A minibinder at the surface of LsrG

The binder covers a patch of the autoinducer-2 modifying protein LsrG from Planctomycetales. On one side of the patch, a helix ends in a leucine and runs into a proline-containing loop. On the other, a largely helical stretch presents a valine and a histidine among several acidic residues.

Target sequence: MFCINVVLRVHEESKANEITDLLRKAGQLSRLEPGCLRFEVYHDNNDPQNLLLCEHWEDKEAWEVHKHAEAFTTIYQPQVLPHVDRTPYFCSLVE

Starting binder sequence: SAGFTSEAEEEAAFKAMLREMVRLQEQAEIEGIPFNEDQIAAILRAIRRVGREYGLSEEQVEAPVELLRRLLERRLERLRRAQ

This is the structural model for those sequences.
Amino acid sequence: MFCINVVLRVHEESKANEITDLLRKAGQLSRLEPGCLRFEVYHDNNDPQNLLLCEHWEDKEAWEVHKHAEAFTTIYQPQVLPHVDRTPYFCSLVE
Amino acid sequence: SAGFTSEAEEEAAFKAMLREMVRLQEQAEIEGIPFNEDQIAAILRAIRRVGREYGLSEEQVEAPVELLRRLLERRLERLRRAQ
């Protein structure tokens, strides 16, 4: 299992709702990808500009496939990333 | 077909195949079509057709089809174990 957790800091508070809506759509599409085990979007209750992505992929190859898929290429990369600072954490699940 | 001369053209075909796969799964959810071996077969036929339409030869299209087949079949296995 390939796990990546991402903290996204939205540059402008006025865009936070738009970015959240885009991530909702990207999450819906990502969960339709056969290699996606989990794709969850969390909004920080204490800071409207902070979002957390929790992603589980079958393996690293499935995650590399995701970077060519509609969620990534048409939403995340062109519409989300220009408006956020991205901090990824490549993780192992602790059970 | 003449075969591809660049990695960018093969990547464009693969992106289109992935988009079609996602579209079909979304459509199936809307229509209440169950995810099973029949749905996987239908997806694989459609993505093979898309890859061919983007100019991949019959031989070239099979590697990405086999990759996506494995991911789809493992997804079906996971869903069945969770029931």

The 83-residue binder meets this surface with its first and third helices. All structures and binding effects described here are computed, not measured. Each mutant is made from the best design so far, and its mutations are dropped unless it takes that design's place.

The first mutation, p.Leu71Ala, shortens a helix 3 leucine that rests on target Pro34. Judged against the starting design, it confers greatly diminished predicted binding. No reliable bound arrangement emerges, but alanine is presumably too small to cover the nonpolar proline ring.

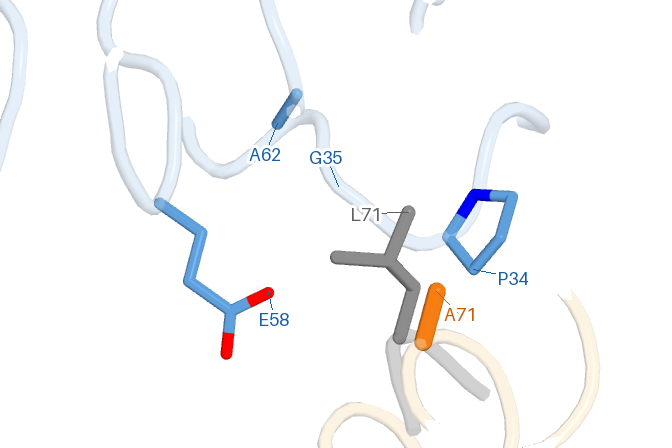
The p.Leu71Ala site near target Pro34 and Ala62, with the old side chain gray, the new one orange and target residues blue. Dashes in these pictures mark polar contacts in a single prediction; the discussion ignores those that don't recur across predictions.

The mutant p.Arg74Ile/p.Arg78His replaces two helix 3 arginines. Arg74 lies against target Glu58, while Arg78 forms a salt bridge with that glutamate, touches target Leu37 and hydrogen-bonds to the Pro34 backbone. Versus the starting design, the mutant is predicted to bind far more weakly. Its placement is uncertain, though losing positive charge beside an acidic surface is a plausible cause.

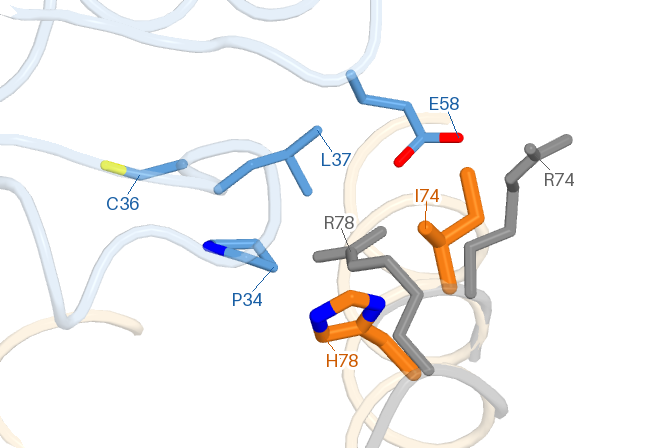
The p.Arg74Ile/p.Arg78His mutant laid onto the earlier pose, near target Pro34, Leu37 and Glu58.

In helix 1, p.Val22Ile enlarges a valine that contacts target Leu32. With it, the binder is expected to bind much more tightly. Isoleucine reaches target Glu33 as well as Leu32, although binder Arg75 stops packing against Leu32. The extra carbon probably fills space that valine leaves open. This mutant becomes the best design so far.

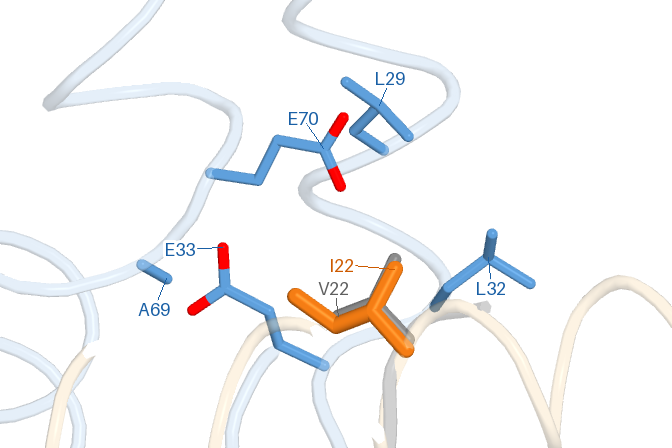
The p.Val22Ile site with target Leu29, Leu32 and Glu33.

In p.Lys15Gln/p.Arg75Lys, the original lysine leans on target His68, and the arginine touches target Pro34 and hydrogen-bonds to the surrounding backbone. For this mutant, the predicted strength of binding grows, and both mutations are kept. Gln15 shifts to target Thr73, and Lys75 retains only the Pro34 contact. Binder Arg19 gains contact with target Glu70, while binder Phe14 leaves target Val65. The new helix 1 contacts may outweigh the lost hydrogen bonds, but neither mutation can be credited alone.

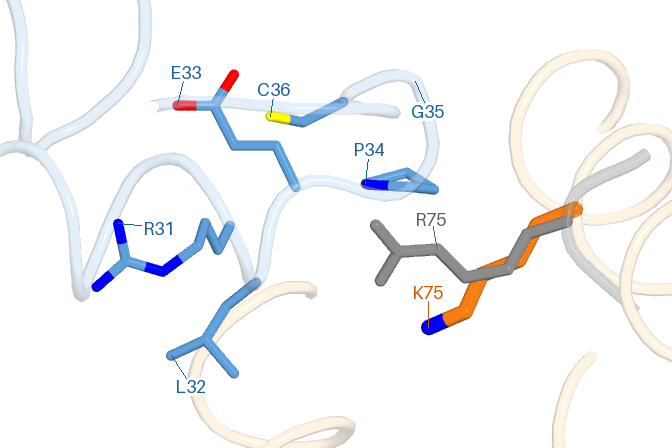
The p.Arg75Lys site beside target residues Arg31 to Cys36.

Binding is next evaluated for p.Arg78His alone, at the arginine engaging target Pro34, Leu37 and Glu58. The mutation hurts modelled binding. Histidine still meets Leu37 but loses the salt bridge and backbone hydrogen bond, probably because it is shorter and mostly uncharged. Elsewhere, binder Lys75 gains hydrogen bonds to the target backbone, and binder Gln15 parts from target Thr73.

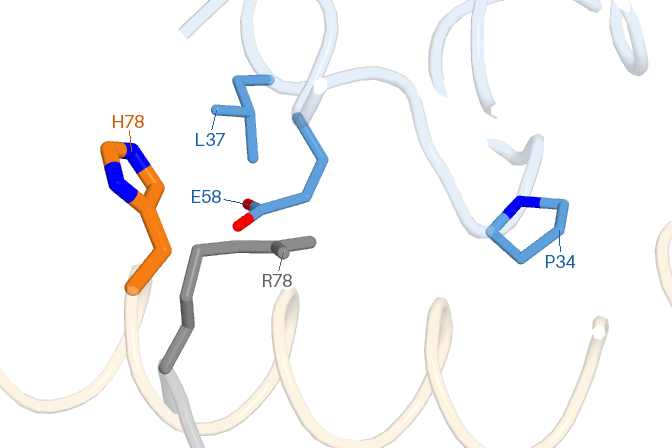
The p.Arg78His site with target Pro34, Leu37 and Glu58.

The pair p.Gln25Met/p.Glu26Met alters helix 1, where Gln25 now only grazes target Leu32 and Pro34, and Glu26 sits against Leu32. Judged against the best design so far, it confers improved predicted binding and is carried forward. The contacts are essentially unchanged, so they offer little explanation, although methionine may suit the nonpolar leucine better than a carboxylate does.

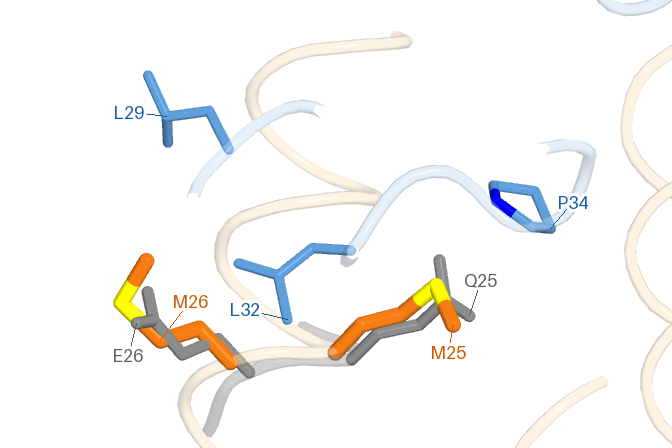
The p.Gln25Met/p.Glu26Met sites with target Leu29, Leu32 and Pro34.

The mutation p.Glu53Gln neutralizes a helix 2 residue with no lasting target contact. Versus the best design so far, the mutant is predicted to bind more tightly, and it is retained. Gln53 has no steady partner on the target either, so contacts do not explain the gain. Reduced long-range repulsion from the acidic patch is one possibility.

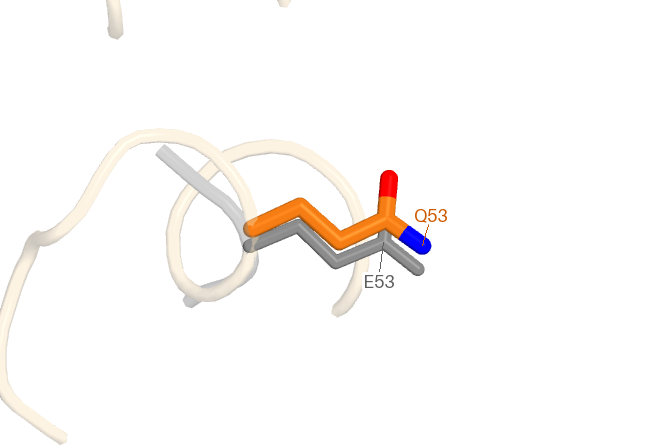
The p.Glu53Gln site, with no target residue close enough to draw.

In p.Ile22Leu/p.Leu72Ser, the outgoing isoleucine contacts target Leu32 and Glu33, and the outgoing helix 3 leucine contacts target Pro34. With these mutations, the binder is expected to bind much less tightly. Leu22 keeps both partners, but Ser72 scarcely reaches the proline, and binder Arg19 no longer packs against target Glu70. Lost nonpolar cover over Pro34 is a likely cause, though altered branching at position 22 may contribute.

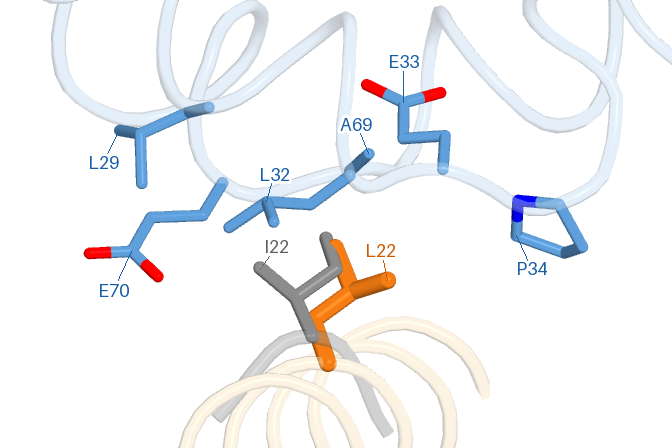
The p.Ile22Leu site with target Leu32, Glu33 and Pro34.

The mutant p.Glu29Arg/p.Leu67Glu changes a helix 1 glutamate that brushes target Leu32 and a helix 3 leucine lying across target Glu61 and Val65. The computed strength of binding shrinks sharply. Arg29 stays peripheral, and Glu67 keeps only Val65. Binder Met25 and Arg70 gain contacts with target Pro34 and Asp59, respectively, while binder Arg19 loses its packing against target Glu70. A carboxylate beside Glu61 probably brings repulsion, although its effect is not isolated.

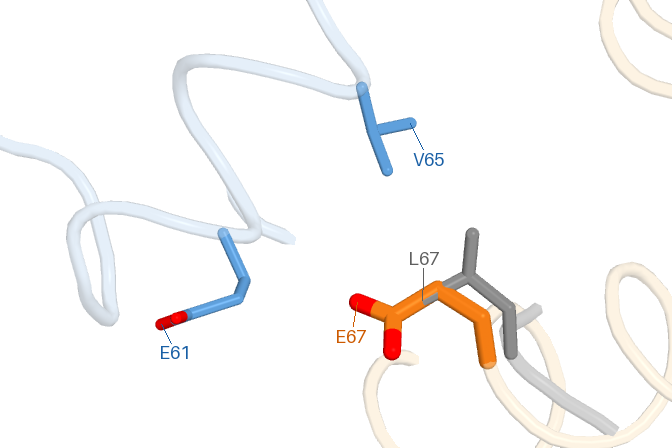
The p.Leu67Glu site with target Glu61 and Val65.

Binding is then evaluated for p.Ile22Arg, at the isoleucine against target Leu32 and Glu33. It hurts predicted binding severely. Arginine keeps Leu32 and forms a salt bridge with target Glu70, but loses Glu33, and binder Met26 comes away from Leu32. The new ion pair apparently cannot replace a compact hydrophobic fit.

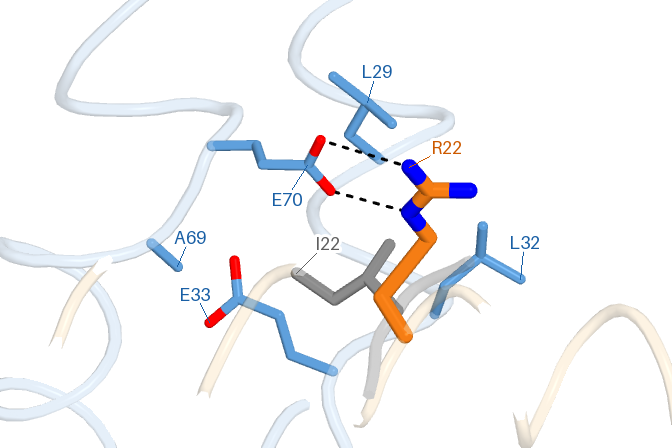
The p.Ile22Arg site with target Leu32, Glu33 and Glu70.

The pair p.Phe14His/p.Arg70Lys replaces a helix 1 ring that meets target His68 and a helix 3 arginine paired with target Glu61. Judged against the best design so far, it confers diminished modelled binding. Neither new residue holds a steady target contact, which suggests that simply preserving a ring and a positive charge is not enough.

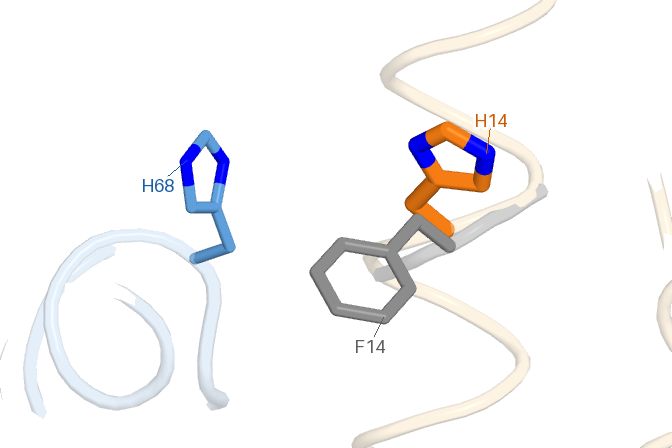
The p.Phe14His site beside target His68.

In p.Leu18Trp/p.Arg74Tyr, the original helix 1 leucine nestles among target Val65, His68 and Ala69. The arginine touches target Glu58 and by now forms salt bridges with Asp59 and Glu61. Versus the best design so far, the mutant is predicted to bind far more weakly. The complex cannot be modelled with confidence, but tryptophan may crowd the site, and tyrosine lacks the charge for those bridges.

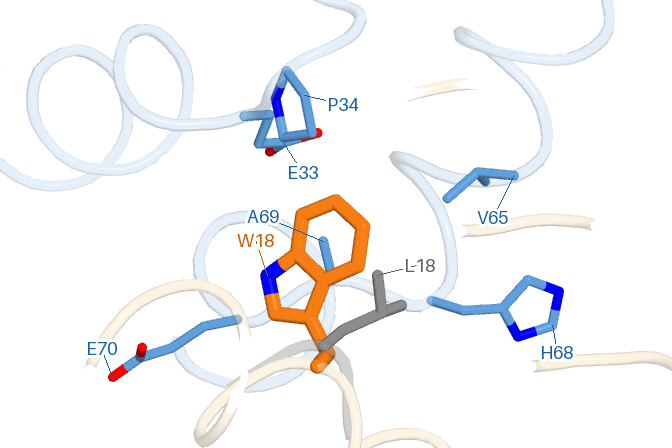
The p.Leu18Trp site with target Val65, His68 and Ala69.

The mutant p.Phe14Ala/p.Leu18Ile changes the same leucine together with the phenylalanine against target His68. With it, the binder is expected to bind much less tightly. Again its position on the target is unresolved. Removing the ring while reshaping its neighbour plausibly spoils the fit around His68.

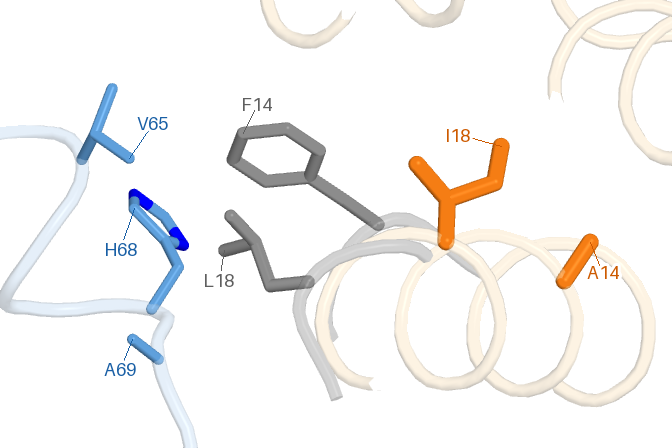
The p.Phe14Ala/p.Leu18Ile mutant laid onto the earlier pose, near target Val65, His68 and Ala69.

In helix 3, p.Leu68Phe/p.Arg70Met replaces a leucine that skims target Val65 and the arginine bridging to target Glu61. For this mutant, the predicted strength of binding falls. Phe68 remains marginal, and Met70 hardly reaches Glu61. The likely cost is the salt bridge, with no new packing to repay it.

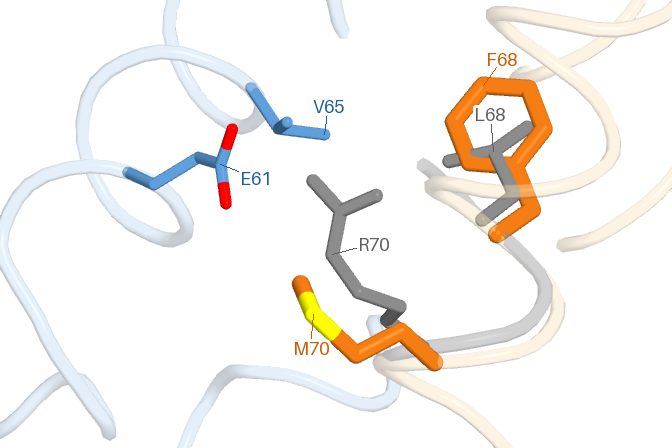
The p.Leu68Phe/p.Arg70Met sites with target Glu61 and Val65.

Binding is evaluated for p.Glu11Asn, at a helix 1 glutamate that lies against target His68 and hydrogen-bonds to it. The mutation greatly hurts computed binding. Asn11 makes only glancing contact, and binder Arg19 loses its packing against target Glu70. The shorter, neutral amide appears unable to sustain the hydrogen bond.

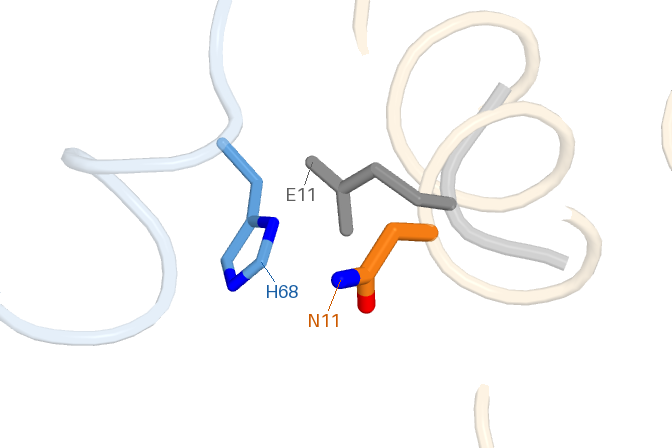
The p.Glu11Asn site beside target His68.

The mutation p.Arg19Asn replaces a helix 1 arginine that rests on target Glu70 and forms a salt bridge with it. Judged against the best design so far, it confers diminished predicted binding. Asn19 still touches Glu70 and hydrogen-bonds to its backbone, while binder Gln15 loses target Thr73. The neutral bond seems a poorer match than the charge pair.

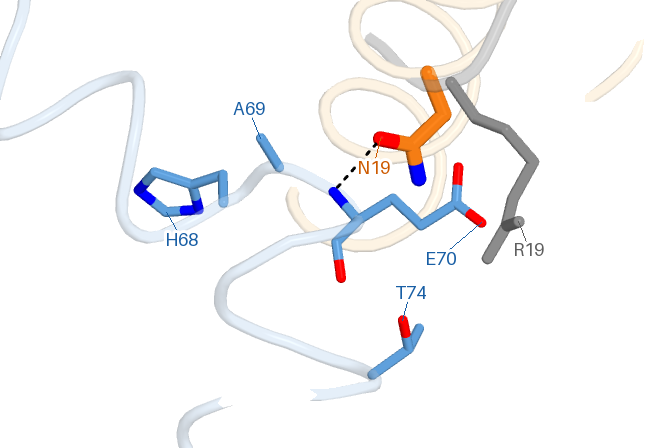
The p.Arg19Asn site with target Ala69, Glu70 and Thr74.

The best design overall carries p.Lys15Gln/p.Val22Ile/p.Gln25Met/p.Glu26Met/p.Glu53Gln/p.Arg75Lys. It is predicted to bind far better than the starting design, through a confidently modelled interface.

Final sequence: SAGFTSEAEEEAAFQAMLREMIRLMMQAEIEGIPFNEDQIAAILRAIRRVGRQYGLSEEQVEAPVELLRRLLERKLERLRRAQ

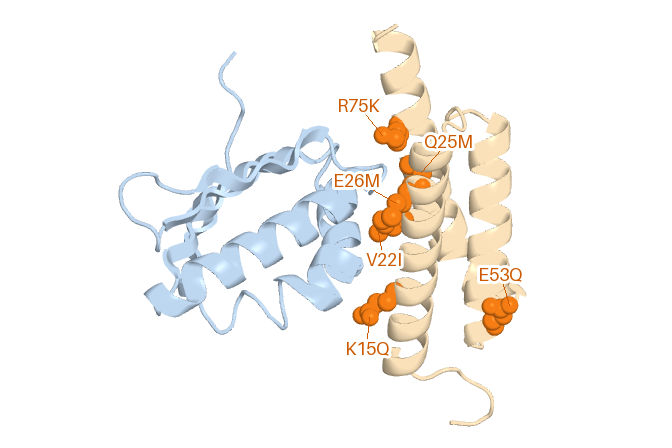
The whole final complex, with the target pale blue, the binder pale orange and side chains that differ from the start as orange spheres.

The predictions favor a closely fitted nonpolar centre. Binder Ile22 covers target Leu32 and Glu33, binder Phe14 and Leu18 meet the region around target His68, and binder leucines 67, 71 and 72 together cover target Val65 and Pro34. Around this centre they favor long, complementary side chains: binder Glu11 for target His68, and binder arginines 19, 70, 74 and 78 for target Glu70, Glu61, Asp59 and Glu58. Glutamine is preferred to glutamate at binder position 53, while Gln15 with Lys75, and Met25 with Met26, are supported only as pairs.

The predictions argue against shrinking binder Leu71, putting arginine at position 22, or giving positions 11, 19 and 78 shorter, largely neutral side chains. With less certainty, because the mutations come in pairs, they also discourage reshaping binder Leu18, replacing Phe14, Arg70 or Arg74, and placing an acid at position 67 or a small polar residue at 72.